# Substitutions at a modelled interface between a nanobody and adenosylcobinamide kinase

The target is a bacterial adenosylcobinamide kinase, an enzyme of cobalamin biosynthesis.

Target sequence: MILVTGGMKSGKSRFALNKALGYAKRAFLATGVPFDDEMTERILKHKQERGKLFDTYEEPIHVSNVLKQLDGTYDVILFECITTYLGNLYHYKAEIEKSLNELVDTLSQMKSEVIVVTNEVGWSIVPENKLAREYIQTLGKLNNTLARISQEVYLVVAGIGVRIK

Starting nanobody (VHH) sequence: QVQLQESGGGLVQAGGSLRLSCAVSGSVSIIQVMDWYRQAPGKQRELVASLLWFGVTEYADSVKGRFTITRDNAKNTVYLQMNSLKPEDTAVYYCHALQLFRTARGGPGEYWGQGTQVTVSS

Computed backbone of the complex, before any changes:
Amino acid sequence: MILVTGGMKSGKSRFALNKALGYAKRAFLATGVPFDDEMTERILKHKQERGKLFDTYEEPIHVSNVLKQLDGTYDVILFECITTYLGNLYHYKAEIEKSLNELVDTLSQMKSEVIVVTNEVGWSIVPENKLAREYIQTLGKLNNTLARISQEVYLVVAGIGVRIK
Amino acid sequence: QVQLQESGGGLVQAGGSLRLSCAVSGSVSIIQVMDWYRQAPGKQRELVASLLWFGVTEYADSVKGRFTITRDNAKNTVYLQMNSLKPEDTAVYYCHALQLFRTARGGPGEYWGQGTQVTVSS
Repeated sequence: MILVTGGMKSGKSRFALNKALGYAKRAFLATGVPFDDEMTERILKHKQERGKLFDTYEEPIHVSNVLKQLDGTYDVILFECITTYLGNLYHYKAEIEKSLNELVDTLSQMKSEVIVVTNEVGWSIVPENKLAREYIQTLGKLNNTLARISQEVYLVVAGIGVRIK
Repeated sequence: QVQLQESGGGLVQAGGSLRLSCAVSGSVSIIQVMDWYRQAPGKQRELVASLLWFGVTEYADSVKGRFTITRDNAKNTVYLQMNSLKPEDTAVYYCHALQLFRTARGGPGEYWGQGTQVTVSS
């Protein structure tokens, strides 16, 4: 798999999209959930931008099942994104550890190439909110695990991807 | 930069209701957590309510069932609806925002409003 990470608005989504365009048969796995009208509009805009270039699959929770279903059918699967997926697991009160273990196990066994998009977490602010702390710690551990199983890791800064693994 | 401005504070009788507003301006898209804090005279500041960007809300035990945090994204405004107010809810209420993820301009970041006084009379 290929991991693409970076800050918010770093251009990592465009970088990951351009990398996926190098493959013939392409799927887009979207984890966005419309929690309000503004999020719904954002999801629709992203779908329109990718609609003819990718087969789009929307799955906020059961991502491992969709990945297994798509494996071998596509040359590349663009998974966007880990940050939103983890947020969905917290929102729907899913079994976090079990779901993440299944995801890591599934990604490590895929025949199709998977490009996974995530966010870098900040280290200088510790939220007082317990759930926000748990989220940040969990995301950091997950990103570390995903980087270890990846063949390639890219850090995107100012729209420029730097290979770091 | 992000700026936070509270409004809606005031004097209310015990058992009453009040709605605080926090107008968010500037680079609002970089913010993940919106919080309300309060500080009574001579006490430490305490976290009252949180709204996380994935739609989860959390509350201090002392306000659960009485206070509700919400957001209107069209107005870039966060609200604290306070019902069944008690004299111990008397405090300065602060809006607070966290940037948890880095951006090209740096990060993480923390932002505070100036506060609004809530006074609950018996």

The target site comprises loops around M8, F35 and N119–N129, together with helical surfaces that include T83, G87, Y90, H91 and residues from L131 to L139. Numbering is sequential along each chain and follows no antibody scheme.

All structures and binding outcomes here are a model's predictions, not measurements. Each mutant is built on and compared with the best design so far, called the reference.

## The CDRs and the target loop around M8

The first mutant is G55S+L100F+A104G. In the starting nanobody, G55 of CDR2 grazes target H91 and A104 of CDR3 grazes target M8. L100, also in CDR3, rests against target P127 and I136 and shares a backbone hydrogen bond with G122. Predicted binding is sharply reduced, and the starting design is retained. The mutant cannot be placed reliably on the target. The larger ring at position 100 may crowd the interface, but its effect cannot be separated from those of the other substitutions.

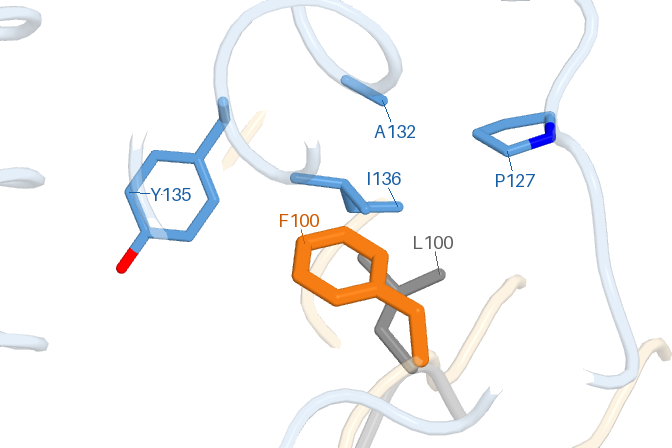
L100F, with the old side chain in gray, the new one in orange, and target P127, A132, Y135 and I136 in blue. Dashes in these pictures mark polar contacts in a single prediction; a bond that most other predictions lack is treated as absent in the text.

I30Y replaces a CDR1 isoleucine that only brushes target M8. The calculation favors this mutant, which becomes the reference. Y30 lies against target M8 and K9, suggesting that the longer aromatic side chain spans a gap left by isoleucine. Elsewhere, nanobody L52 gains contact with target N129, and nanobody R102 gains both packing and a backbone hydrogen bond with target E120.

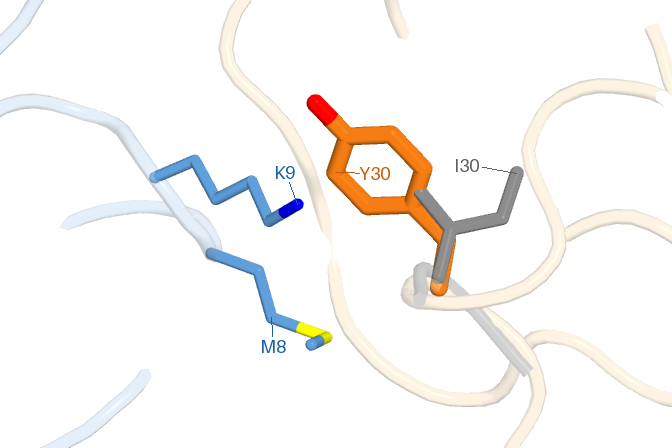
I30Y beside target M8 and K9.

## CDR3 and CDR2 along the target segment S124–A132

E110F changes a CDR3 glutamate in marginal contact with target I125. It underperforms by a wide margin in silico and is discarded. F110 remains just as peripheral. Nanobody P108 loses its contacts with target G122 and I125, and L52 loses target N129, while F101 gains target N119. One possible cost is a large hydrophobic ring left with little to bury against.

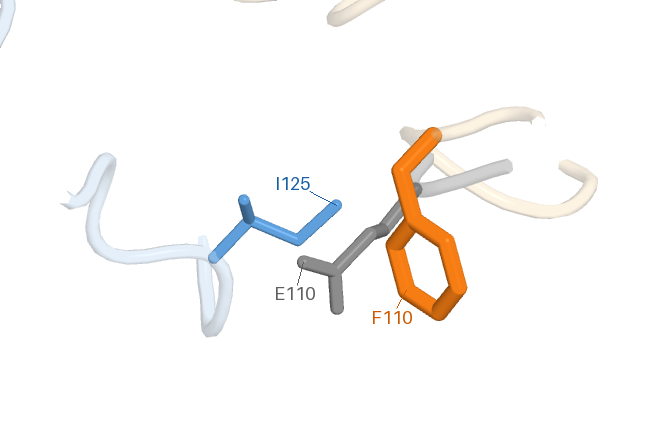
E110F near target I125.

G109S adds a side chain to the neighbouring glycine, which also skims target I125. Predicted binding is essentially unchanged, so glycine stays. S109 forms a hydrogen bond with target S124 and meets I125, while the contacts elsewhere shift just as in E110F. The serine's new interactions may compensate for those that P108 loses.

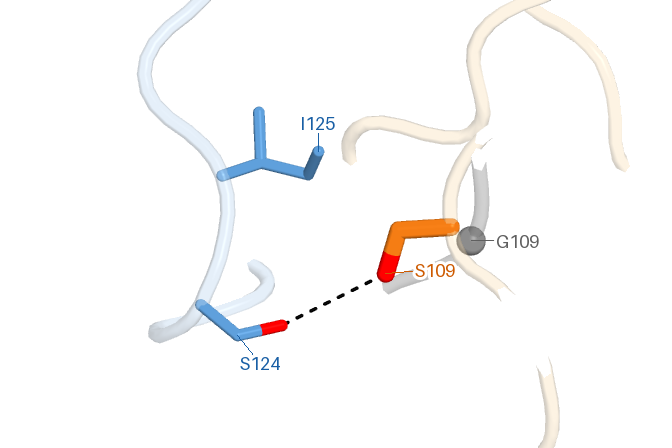
G109S with target S124 and I125.

L52D replaces a CDR2 leucine seated against target N129, L131 and A132. It is strongly disfavored by the calculation and is dropped. No dependable binding geometry emerges. A short, charged side chain probably suits the nonpolar L131–A132 patch poorly, since burying a carboxylate without a partner is costly.

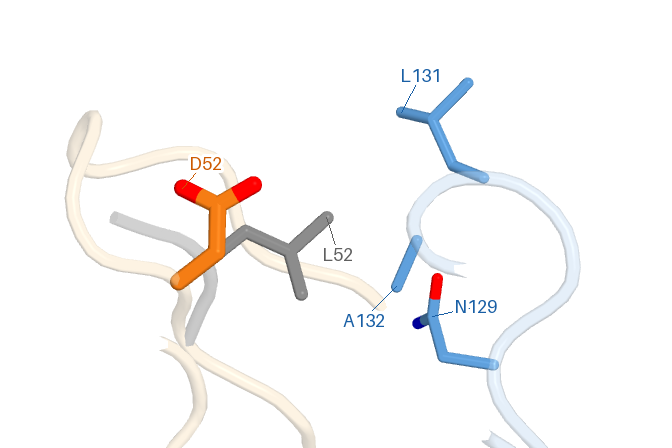
L52D laid onto the earlier design's pose, with target N129, L131 and A132.

## The target helices and their flanking loops

W53F+R102A+T103A alters CDR2 and CDR3. In the reference, W53 leans on target Y135 and T103 lightly touches target G7 and M8. R102 contacts target E120 and makes backbone hydrogen bonds with M8 and E120. Predicted binding is improved, and all three substitutions join I30Y in the reference.

F53 still meets target Y135, and A102 preserves the arginine's interactions, so these do not require a long, charged side chain. A103 now sits against target M8, with which nanobody A104 gains a backbone hydrogen bond. Nanobody F101 gains target N119 but loses I136, and L100 loses target P127. Smaller side chains may let CDR3 settle closer to the M8 loop, although no single substitution can be credited.

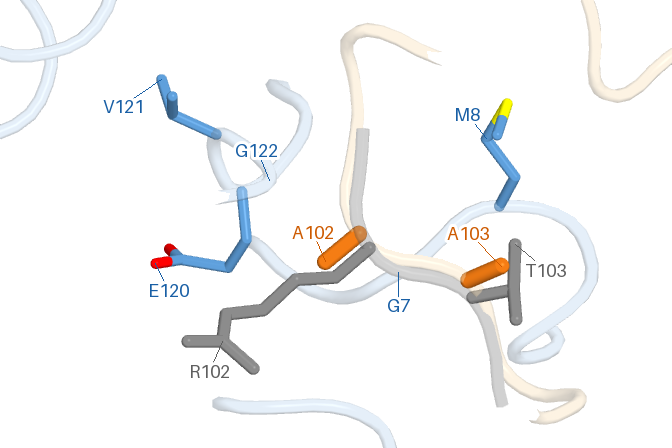
R102A+T103A among target G7, M8, E120, V121 and G122.

G109L returns to the CDR3 glycine at the edge of target I125. Predicted binding falls steeply, and the reference stands. L109 finds no persistent target contact, and nanobody L98 loses its contact with I125. Because serine was tolerated here, the likely problem is leucine's bulk or hydrophobicity disturbing the loop, more than a strict need for glycine.

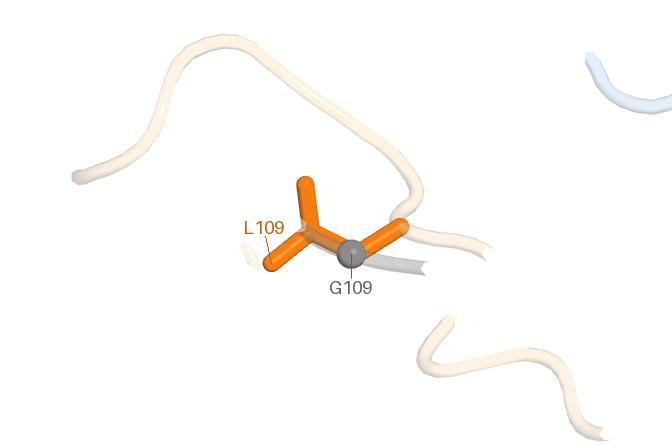
G109L, with no target residue close enough to be drawn.

S50T adds a methyl group to a CDR2 serine that forms a hydrogen bond with target N129. The calculation shows no clear preference, and serine is kept. T50 touches N129 without the hydrogen bond, and nanobody A103 loses contact with target M8. That hydrogen bond appears replaceable by close packing.

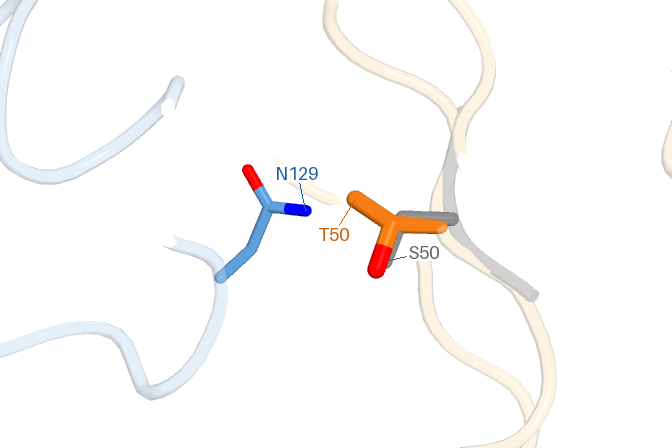
S50T next to target N129.

F54R replaces a CDR2 ring that nestles among target G87, Y90, L131 and Y135, while its backbone forms a hydrogen bond with H91. The mutant greatly underperforms in silico and is set aside. Its position on the target is uncertain. This largely hydrophobic pocket probably accommodates a neutral ring much better than a flexible, charged chain.

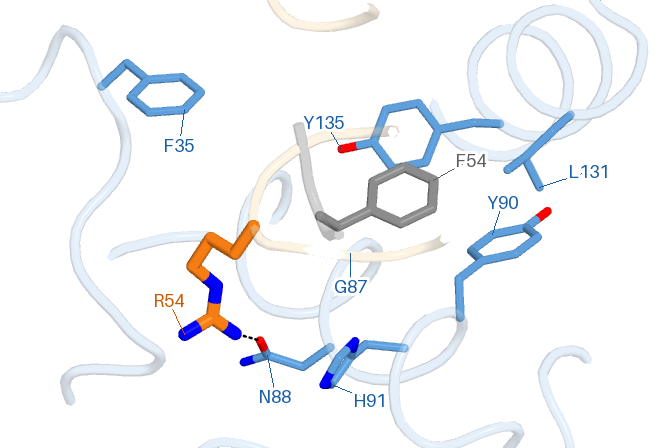
F54R with surrounding target residues, including G87, Y90, H91, L131 and Y135.

E110R reverses the charge of the CDR3 glutamate, which in the current reference lies against target I125. Predicted binding is about the same, and E110 remains. R110 only grazes target V126, while nanobody F53 gains contact with target F35. Tolerance of either charge, alongside the earlier phenylalanine result, suggests an exposed position that prefers polar residues.

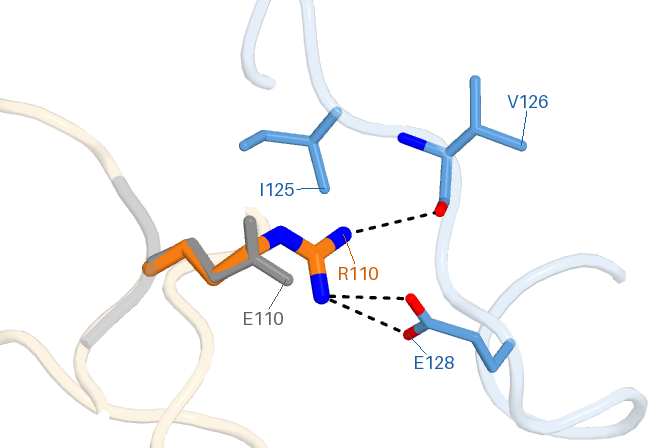
E110R near target I125, V126 and E128.

L98F enlarges a CDR3 leucine that contacts target I125 and P127. It performs on a par with the reference in silico and is not adopted. F98 retains both contacts and adds target V126, while nanobody A103 loses target M8. Covering more of this loop seems to bring no net benefit.

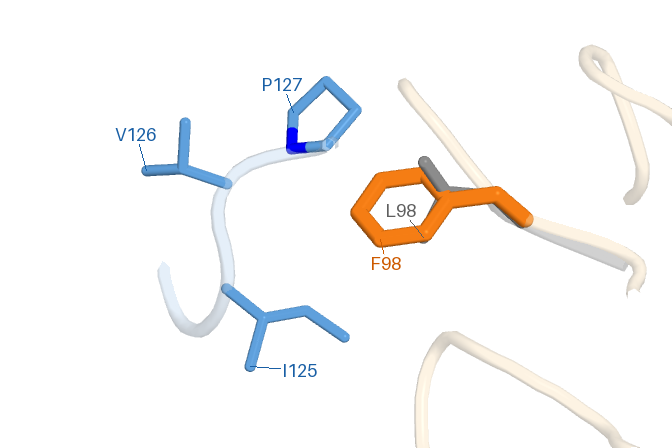
L98F alongside target I125, V126 and P127.

L52M substitutes the CDR2 leucine that now rests on target L131 and A132. Predicted binding shows little change, leaving the reference as it is. M52 touches the same residues. In contrast to aspartate, methionine preserves the hydrophobic character that this patch appears to need.

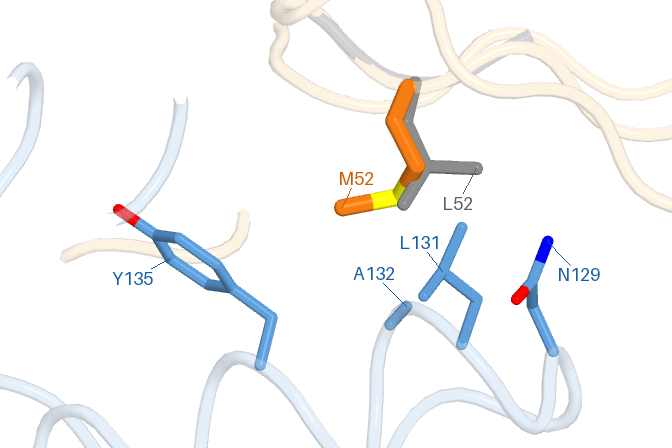
L52M with target N129, L131, A132 and Y135.

A102V introduces branching at the CDR3 alanine that contacts target E120 and bonds through its backbone to M8 and E120. The calculation rates the two designs about equally, and alanine is retained. V102 keeps these interactions and also reaches target G7. Since arginine, alanine and valine all support the same hydrogen bonds, this position probably contributes mainly through its backbone.

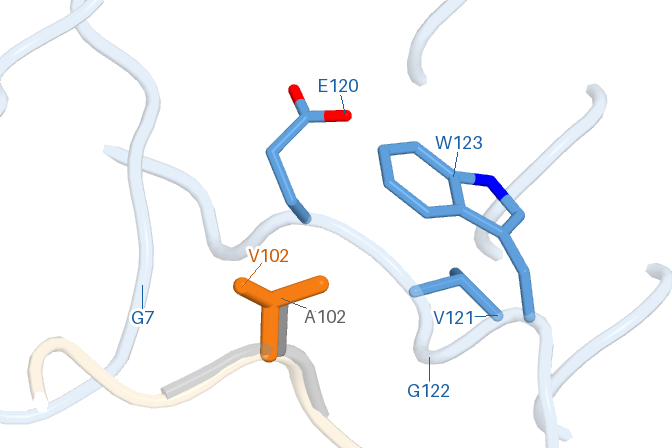
A102V among target G7, E120, V121, G122 and W123.

## CDR2 and CDR3 around the helix bearing target Y135

F54E puts an acid in place of the CDR2 phenylalanine, which contacts target G87, Y90, L131 and Y135 and bonds through its backbone to H91. Predicted binding is greatly reduced, and F54 is kept. The model gives no reliable arrangement of the complex. With both charges disfavored, loss of the ring's hydrophobic packing is a likelier explanation than repulsion from a particular target residue.

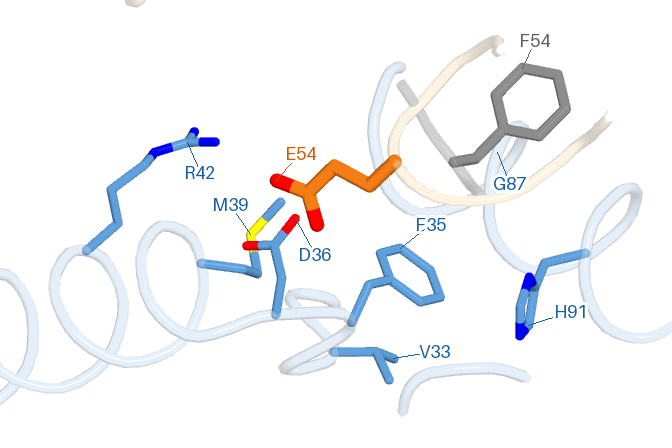
F54E laid onto the earlier design's pose, with target residues including F35, R42, G87 and H91.

F53Y+F101I+P108R changes one CDR2 and two CDR3 positions. In the reference, F53 contacts target Y135, F101 lies among target M8, T83, N119, Y135 and L139, and P108 just reaches target I125. The calculation heavily disfavors the combination, and none of it is carried forward. The mutant has no well-defined binding mode. Isoleucine may fail to fill the space occupied by F101, but the added hydroxyl at position 53 or the loss of proline at 108 could also be responsible.

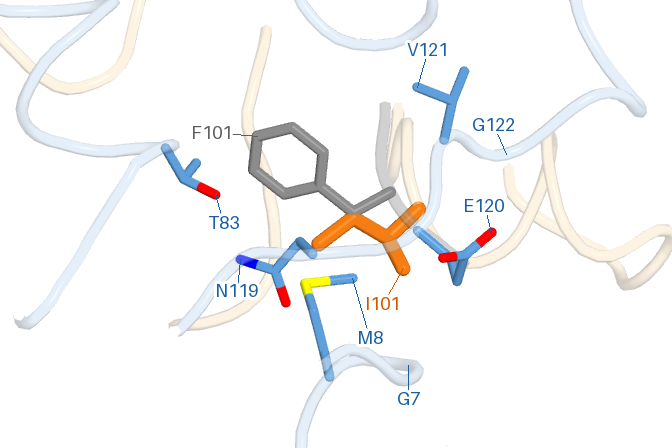
F101I laid onto the earlier design's pose, with target residues including M8, T83, N119 and V121.

F53L exchanges the CDR2 ring beside target Y135 for an aliphatic side chain. This mutant falls far below the reference in silico and is rejected. Its contacts cannot be assigned with confidence. Both tryptophan and phenylalanine support the modelled interface, which suggests that Y135 needs a broad aromatic partner and that hydrophobicity alone is insufficient.

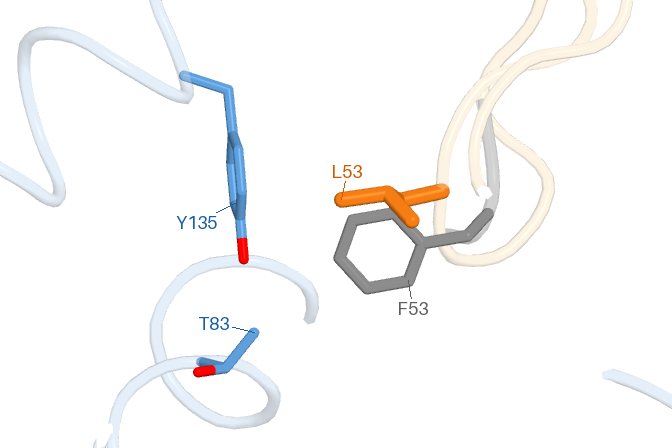
F53L near target T83 and Y135.

L52F introduces a ring at the CDR2 leucine adjoining target L131 and A132. It outperforms the reference in silico and replaces it. F52 has the same partners, and the contact changes occur elsewhere. Nanobody D35 gains a hydrogen bond to target N129, framework R45 forms a salt bridge with target E128, and L100 meets target Y135. Meanwhile, nanobody Y37 loses its hydrogen bond to target E128, V56 loses target L131, and L98 loses target I125. The rigid ring may seat the nanobody a little differently than leucine or methionine does, though the local contacts alone do not explain the gain.

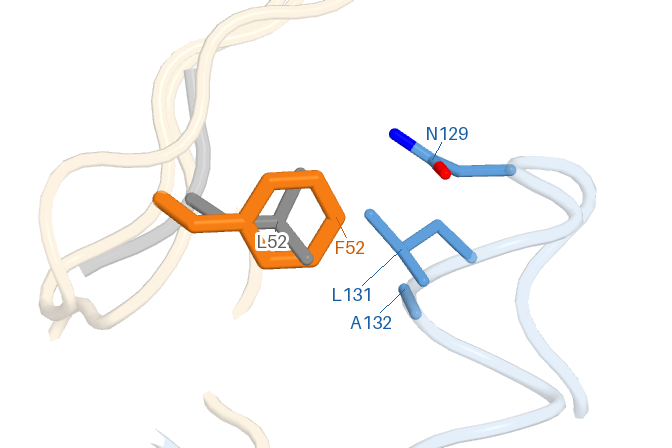
L52F with target N129, L131 and A132.

## The complete interface

The best design is I30Y+L52F+W53F+R102A+T103A. Its predicted binding is far better than that of the starting nanobody, and its interface is modelled with confidence.

Final nanobody sequence: QVQLQESGGGLVQAGGSLRLSCAVSGSVSYIQVMDWYRQAPGKQRELVASLFFFGVTEYADSVKGRFTITRDNAKNTVYLQMNSLKPEDTAVYYCHALQLFAAARGGPGEYWGQGTQVTVSS

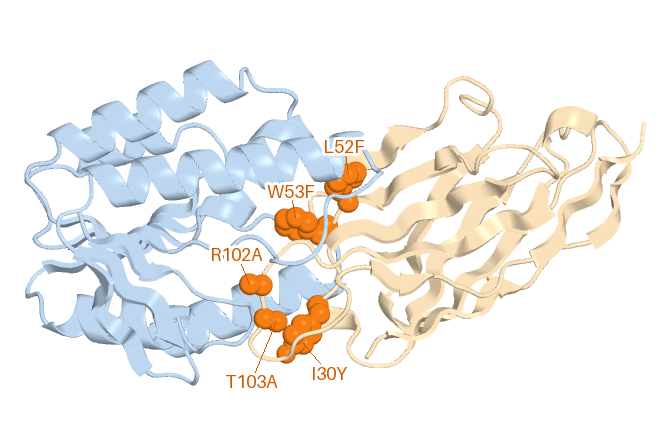
The whole final complex, with the target in pale blue, the nanobody in pale orange, and side chains that differ from the start as orange spheres.

The predictions favor an aromatic CDR2 against the target helices. Nanobody position 52 needs a hydrophobic side chain over target L131 and A132, with phenylalanine the best of those tried. Position 53 prefers a ring against target Y135, and position 54 prefers phenylalanine among target G87, Y90 and Y135. In CDR1, tyrosine at position 30 is favored beside target K9.

In CDR3, L100 and F101 supply hydrophobic packing, although each was changed only in combination with other substitutions. Backbone hydrogen bonds link nanobody position 100 to target G122 and position 102 to target M8 and E120. Alanines at 102 and 103 are favored in the company of F53. Around target E128 and N129, the best design offers polar partners in D35, R45 and S50.

The calculations argue against an acid at nanobody position 52, either charge at 54, leucine at 53, and bulky hydrophobic residues at the peripheral positions 109 and 110. Added contacts at 98, 102 or 109 do not by themselves improve predicted binding.